Side-chain swaps in a nanobody against a HipA N-terminal domain

The nanobody covers a mostly loop-built surface on a HipA N-terminal subdomain 1 domain-containing protein from Bacteroidota. A strand tryptophan and two loop segments present a mix of hydrophobic side chains, charges and exposed backbone. All structures and binding effects described here are computed, not measured.

Target sequence: MLKFVKKLWKPESQQTIHAPQDVSANFKLTWRTLEIGTLSLKDGKWSFKYSDAFKKQDIIKPLPDFPDIDKVYNSDELYPFFVLRLPGTGQPKVKETIEKEKIDPDNEAELLRRFGKRTIANSFILQYV

Starting nanobody: QVQLQESGGGLVQPGGSLRLSCAASGTTISTSVLGWYRQAPGKERELVASIFGNGDTEYAESVEGRFTISRDNVKNTLYLQMNSLKPEDTAMYYCRDEFYGSWGQGTQVTVSS

This is the structural model for those sequences.
Amino acid sequence: MLKFVKKLWKPESQQTIHAPQDVSANFKLTWRTLEIGTLSLKDGKWSFKYSDAFKKQDIIKPLPDFPDIDKVYNSDELYPFFVLRLPGTGQPKVKETIEKEKIDPDNEAELLRRFGKRTIANSFILQYV
Amino acid sequence: QVQLQESGGGLVQPGGSLRLSCAASGTTISTSVLGWYRQAPGKERELVASIFGNGDTEYAESVEGRFTISRDNVKNTLYLQMNSLKPEDTAMYYCRDEFYGSWGQGTQVTVSS
């Protein structure tokens, strides 16, 4: 009992909540008509890799967050580049949508799927696949 | 956080020239796609020129041959050289980082006799 309660009490300012282990998701990142890469979630790990199409062009340099075009990036936490697409779940309209659609507010992949396709912060499109 | 500051606008006679500058911070402009946009009163904001990561450029048909976009990676600054200015070039000019969606505050260009 005490161990379970301590596990539940993690200060938001100290750690990011991870997606549940049994969630899997795949997202395609695009800019205009160019496929940039794939953001994936599996077994509690986020990964990002560039597409073959991106690797074969030289008009667009690699994103600063992912400077190595041949690397498969892995992280226990959603990359900052994508975090900006997560909604403020305290906003009334967002909270209402989460409740109506039975979205798990602790599931970053569901939040990205519902709210994360477009952002005013950049021109990339993140599409759930 | 990406911040952009435009400068170099002003009043100029038709046929004149201006060079706009856009100082960037919080980003490295050499790895992004950058653009100049303009908005005349009562019109939608329109793309004027773009410069890509590899240095390739694109121009709106209305300014091609008269405007030149360039960047200085050492100063982290984007430029728009505007030659042979026409009254229809009168607008508020904005720079934008196309990847991160940041806008500058704008600089006014007025072409009037």

Numbering is sequential along each chain and follows no antibody scheme. At the start, the binder's CDR1 meets target Trp31, CDR2 lies along target Asp58 and Ile59, and CDR3 reaches from Trp31 to target Ala121, Ser123 and Phe124. Each trial alters the incumbent, the best design so far, and is compared with it. Swapped residues always belong to the binder, and the residues they touch to the target.

Trial 1 changes Gly101 to Leu in CDR3, where the glycine makes a backbone hydrogen bond with Ala121. The predicted gain is large, and Leu101 is carried forward. That bond disappears, but leucine rests against Asn122 and Ser123, probably burying surface that glycine cannot cover.

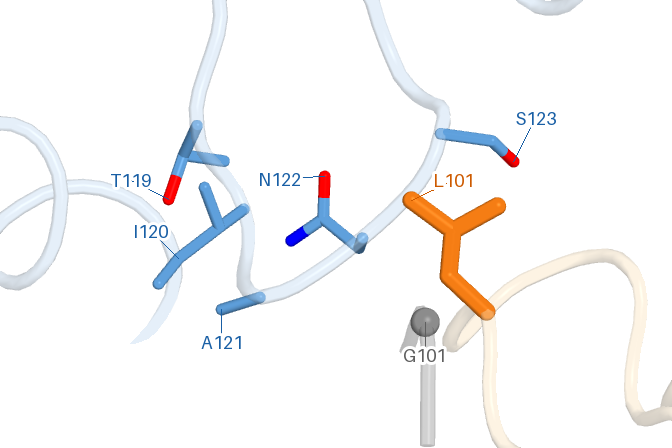
Gly101 to Leu beside target Ala121, Asn122 and Ser123, with the old residue gray, the new one orange and the target blue. In every panel, a dashed line is a polar contact in that particular model; the text follows the consensus of the predictions, so the two can differ.

Trial 2 makes two CDR2 swaps, Phe52 to Leu and Asn54 to Ser. Both old residues touch Ile59, and Asn54 also meets Asp58 and hydrogen-bonds to Ile59, backbone to backbone. The variant comes out far behind in the prediction, with no dependable placement on the target. Two smaller side chains may leave Ile59 poorly covered.

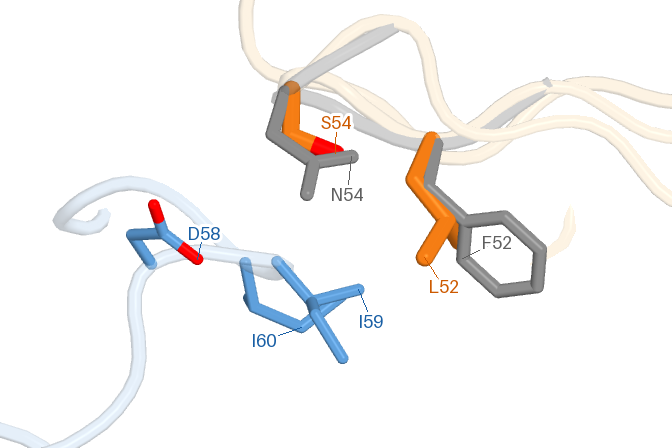
Phe52 to Leu and Asn54 to Ser near target Asp58 and Ile59, overlaid on the earlier design's pose.

Trial 3 combines Gly53 to Phe with Phe99 to Tyr. Gly53 shares a backbone hydrogen bond with Ile59, while Phe99 sits against Trp31, Ile60 and Phe124 and bonds through its backbone to Ser123. The pair is predicted to be very damaging, and the binding geometry becomes uncertain. Crowding at 53 or a hydroxyl among hydrophobic neighbours at 99 could be responsible.

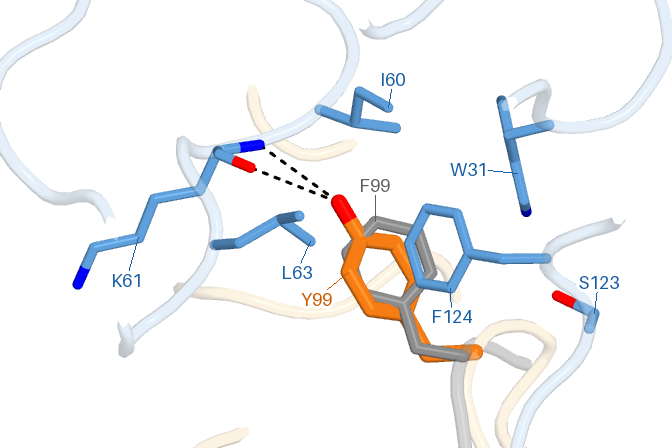
Phe99 to Tyr among target Trp31, Ile60 and Phe124.

Trial 4 brings Val33 to Pro, Phe52 to Tyr and Phe99 to Trp. Val33 in CDR1 touches Trp31, Phe52 touches Ile59, and Phe99 occupies the hydrophobic patch just described. The trio outperforms in silico and becomes the incumbent. Pro33 and Tyr52 keep their predecessors' partners, while Trp99 retains the Ser123 bonds and regains Leu63, which Phe99 touched in the starting design. The larger ring may fill the patch better, though no single swap can take the credit.

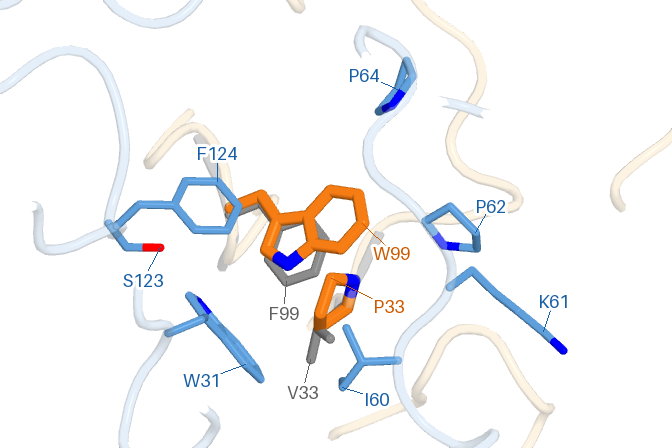
Phe99 to Trp and Val33 to Pro near target Trp31, Ile60 and Phe124.

Trial 5 tests Trp99 to His alone, replacing the ring that contacts Trp31, Ile60, Leu63 and Phe124. A large predicted loss follows, without a trustworthy bound arrangement. Histidine is probably too small and polar for a patch that accommodates phenylalanine and tryptophan.

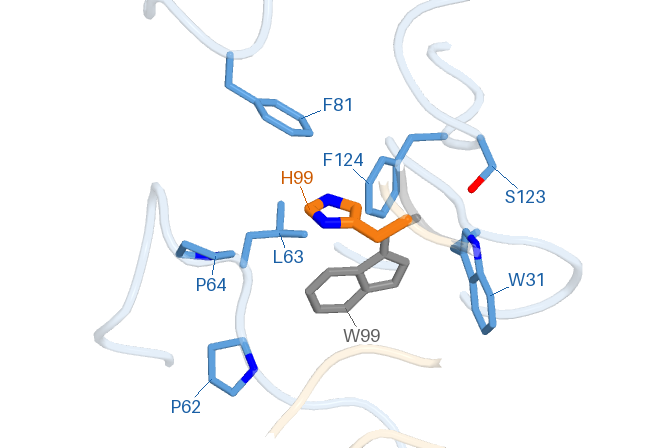
Trp99 to His near target Trp31, Leu63 and Phe124, overlaid on the earlier design's pose.

Trial 6 changes Tyr52 to Arg, Glu98 to Tyr and Trp99 to Tyr. Tyr52 touches Ile59, Trp99 covers the hydrophobic patch, and Glu98 has a salt bridge with Arg32 and a backbone hydrogen bond to Ser123. The set badly underperforms in silico and cannot be placed reliably. Removing an acid and adding a base near target Arg32 may be unfavorable, but the smaller ring at 99 is also a suspect.

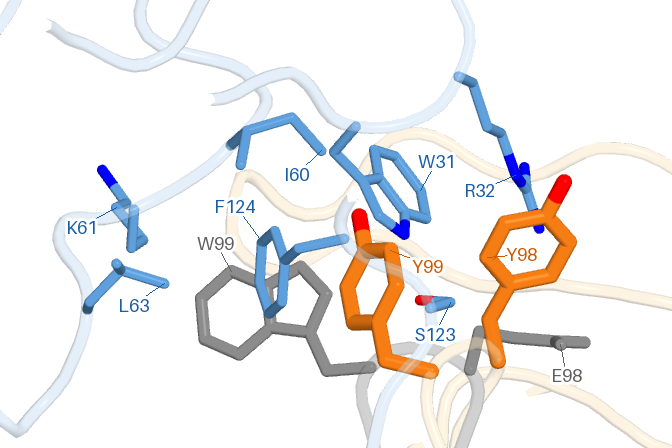
Trp99 to Tyr and Glu98 to Tyr near target Trp31, Arg32 and Ser123, overlaid on the earlier design's pose.

Trial 7 pairs Gly53 to Ala with Asn54 to Tyr. Gly53 now only grazes Ile59 and Lys61, and Asn54 holds its Asp58 and Ile59 contacts. The swaps are predicted to weaken binding. Ala53 meets Lys61, Tyr54 spreads from Asp58 to Lys61, and binder Tyr52 gains a hydrogen bond to Arg32. However, the backbone bond from 54 to Ile59 is gone, which may outweigh the added contact.

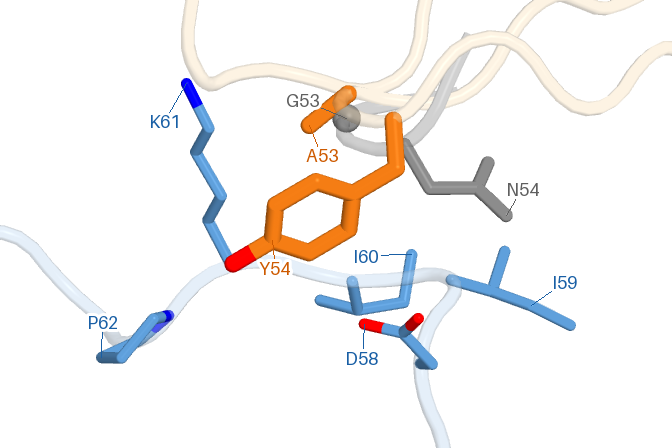
Asn54 to Tyr and Gly53 to Ala along target Asp58, Ile59, Ile60 and Lys61.

In trial 8, the swaps are Pro33 to Leu, at the Trp31 contact, and Asn54 to His, beside Asp58 and Ile59. The prediction puts this design far behind and leaves its position unresolved. Leucine may be too long for a spot that suits valine and proline, although the histidine could equally be at fault.

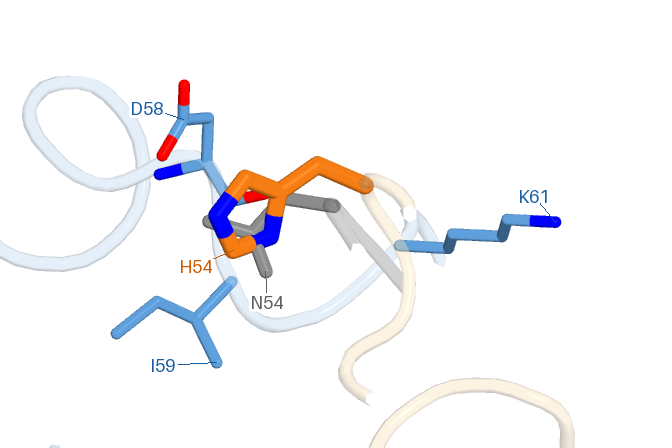
Asn54 to His beside target Asp58, Ile59 and Lys61.

Trial 9 isolates Tyr52 to Arg, replacing the ring against Ile59. This is predicted to weaken binding sharply, and no convincing complex emerges. The swap could therefore account for trial 6 by itself. A flexible, positive side chain is probably a poor partner for isoleucine, especially with target Arg32 nearby.

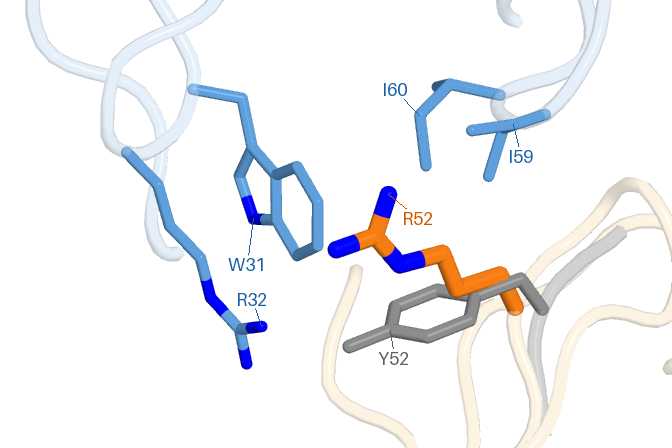
Tyr52 to Arg near target Trp31, Arg32 and Ile59, overlaid on the earlier design's pose.

Trial 10 makes Asn54 to Arg and Asp56 to Ala. Asn54 lies against Asp58 and bonds to the Ile59 backbone, while Asp56 just brushes Ile59. The pair is predicted to be advantageous, and both swaps join the incumbent. Arg54 keeps those interactions and extends to Lys61, while Ala56 stays peripheral. A more positive CDR2 may suit target Asp58, though no salt bridge to it is modelled and the two effects cannot be separated.

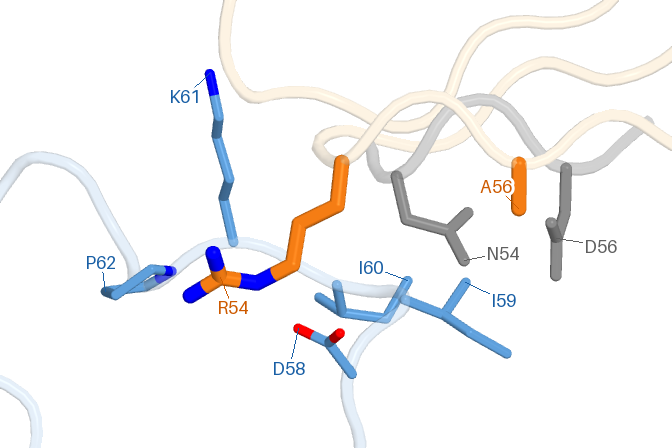
Asn54 to Arg and Asp56 to Ala near target Asp58, Ile59 and Lys61.

Trial 11 tries Gly53 to Leu, Arg54 to Gln and Leu101 to Tyr. Gly53 skims Ile59 and Lys61, Arg54 spans Asp58, Ile59 and Lys61, and Leu101 covers Asn122 and Ser123. The result is a large predicted loss with an unsettled binding mode. Bulk at 53 is one plausible cause among the three swaps.

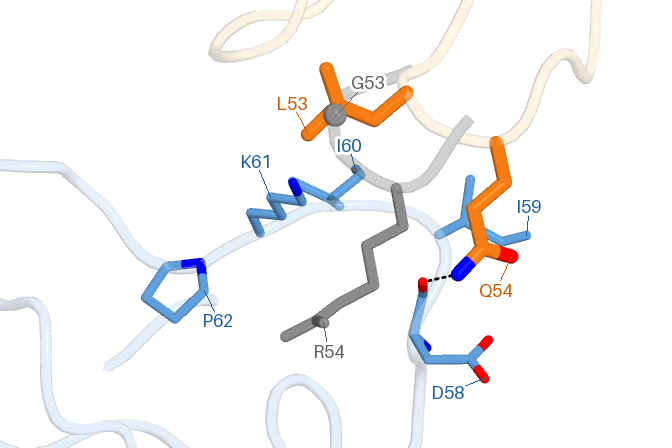
Arg54 to Gln and Gly53 to Leu along target Asp58, Ile59 and Lys61.

Trial 12 changes only Arg54 to Pro, at the residue that touches Asp58 and Lys61 and pairs with the Ile59 backbone. It comes out far behind in the prediction. Pro54 still touches Ile59 but loses the other partners and the hydrogen bond. Proline has no backbone NH to donate and little reach, which likely explains both losses.

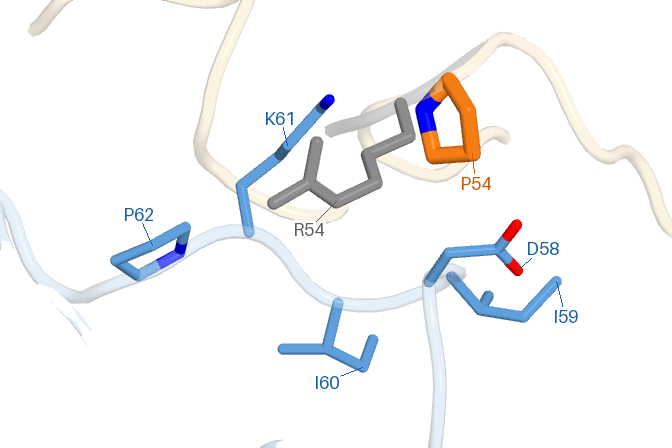
Arg54 to Pro beside target Asp58, Ile59 and Lys61.

Trial 13 puts Pro33 to Tyr together with Leu101 to Arg, altering the contacts with Trp31 and with Asn122 and Ser123. In silico the variant underperforms severely, and its placement is doubtful. Tyrosine may crowd Trp31, or arginine may be costly to bury where leucine sat.

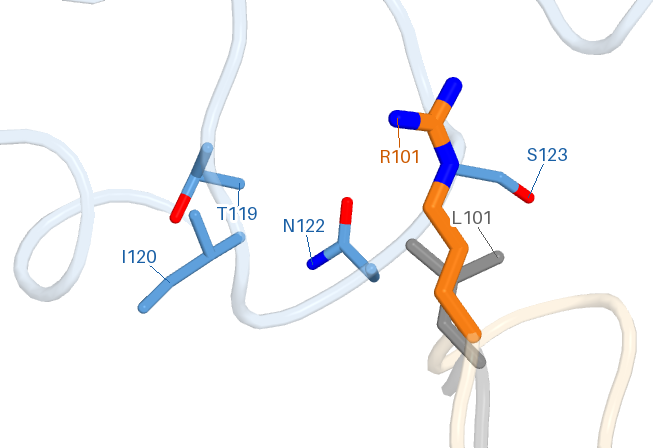
Leu101 to Arg near target Ile120, Asn122 and Ser123.

Trial 14 applies Gly53 to Tyr, next to Ile59 and Lys61, and Leu101 to Gly, over Asn122 and Ser123. These are predicted to be highly damaging, with no reliable complex. The reversal presumably gives up the gain of trial 1, and a ring at 53 may add crowding.

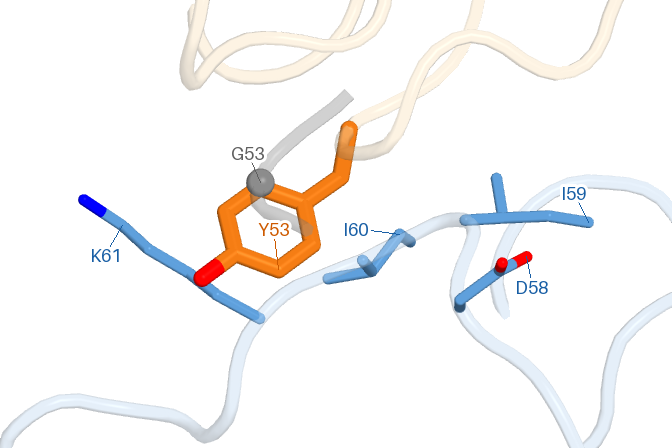
Gly53 to Tyr beside target Asp58, Ile59 and Lys61.

Trial 15 is the single swap Tyr100 to Ser, at a CDR3 ring that leans on Asn122. The predicted loss is large, and the nanobody no longer docks convincingly. Serine keeps a hydroxyl, so the ring seems to matter, perhaps by covering Asn122 or supporting the loop's shape.

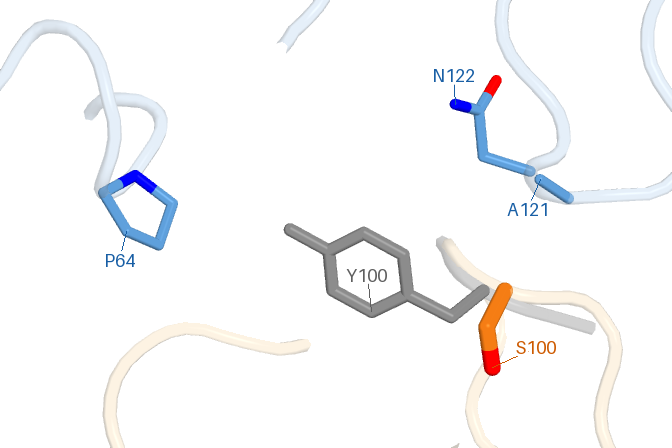
Tyr100 to Ser near target Pro64, Ala121 and Asn122, overlaid on the earlier design's pose.

Trial 16 couples Tyr100 to Lys with Leu101 to Phe. Both old residues touch Asn122, and Leu101 also touches Ser123. The design comes out behind in the prediction. Phe101 keeps leucine's partners and adds Ile120, but Lys100 makes only glancing contact with Ala121 and Asn122. Losing the ring at 100 is the likelier cause, in line with trial 15.

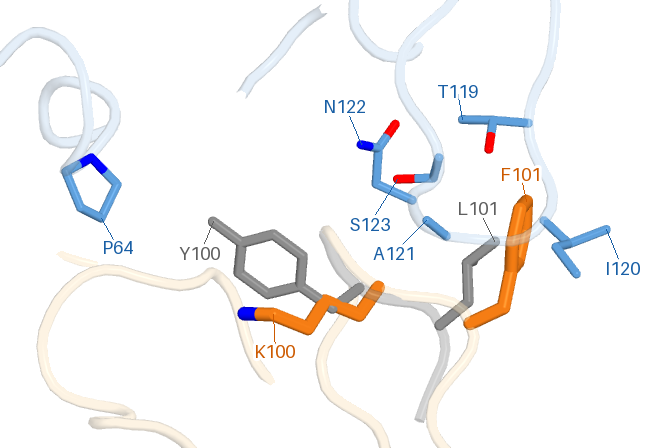
Leu101 to Phe and Tyr100 to Lys near target Ile120, Ala121, Asn122 and Ser123.

Trial 17 changes Pro33 to Met, Tyr52 to Glu and Arg54 to Phe. Pro33 touches Trp31, Tyr52 now touches Trp31, Ile59 and Ile60, and Arg54 lies along Asp58, Ile59 and Lys61. The combination is predicted to weaken binding greatly, leaving no credible arrangement. A charge among the hydrophobic neighbours of 52 is a likely cost, though the other swaps may contribute.

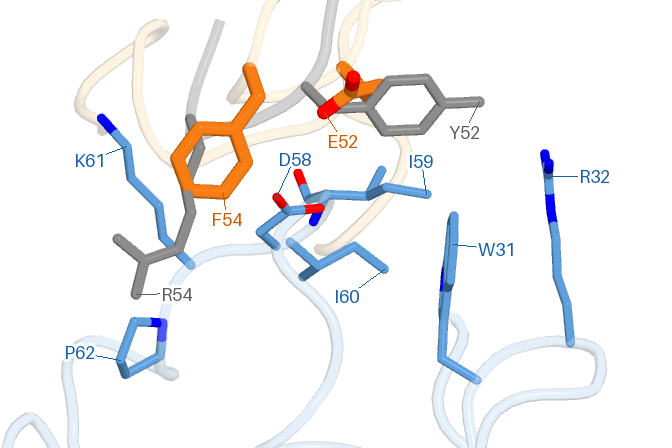
Arg54 to Phe and Tyr52 to Glu near target Trp31, Asp58, Ile59 and Ile60.

The overall best is the design from trial 10, carrying Pro33, Tyr52, Arg54, Ala56, Trp99 and Leu101. It comes out far ahead of the start in the prediction, and its interface is modelled with confidence.

Final nanobody: QVQLQESGGGLVQPGGSLRLSCAASGTTISTSPLGWYRQAPGKERELVASIYGRGATEYAESVEGRFTISRDNVKNTLYLQMNSLKPEDTAMYYCRDEWYLSWGQGTQVTVSS

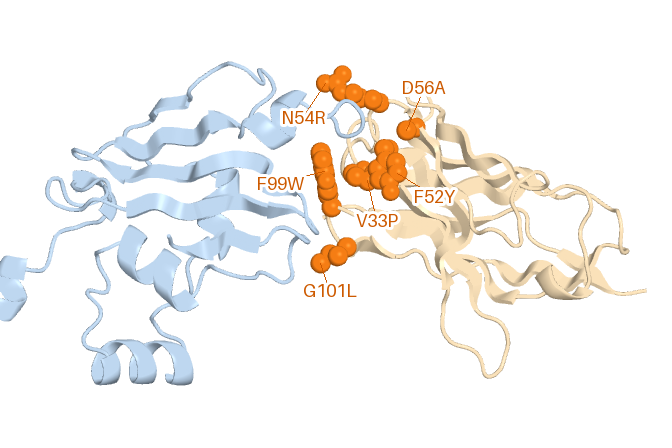
The final complex, with the target pale blue, the binder pale orange and side chains that differ from the start as orange spheres.

For this target, the predictions favor a large hydrophobic ring at binder position 99, against target Trp31, Ile60, Leu63 and Phe124, and an aromatic at 52 over Ile59. They favor tyrosine at 100 and leucine at 101 along target Asn122 and Ser123. Backbone hydrogen bonds from 54 to Ile59 and from 98 and 99 to Ser123 hold the edges, and binder Glu98 pairs with target Arg32. Arginine at 54 with alanine at 56 is the preferred CDR2 combination.

The predictions argue against histidine at 99, arginine at 52, proline at 54 and serine at 100, each damaging alone. They also lean toward a compact residue at 33 and glycine at 53, although larger residues there appear only alongside other swaps. Extra contact does not appear to help when it costs the backbone bond to Ile59 or the ring at 100.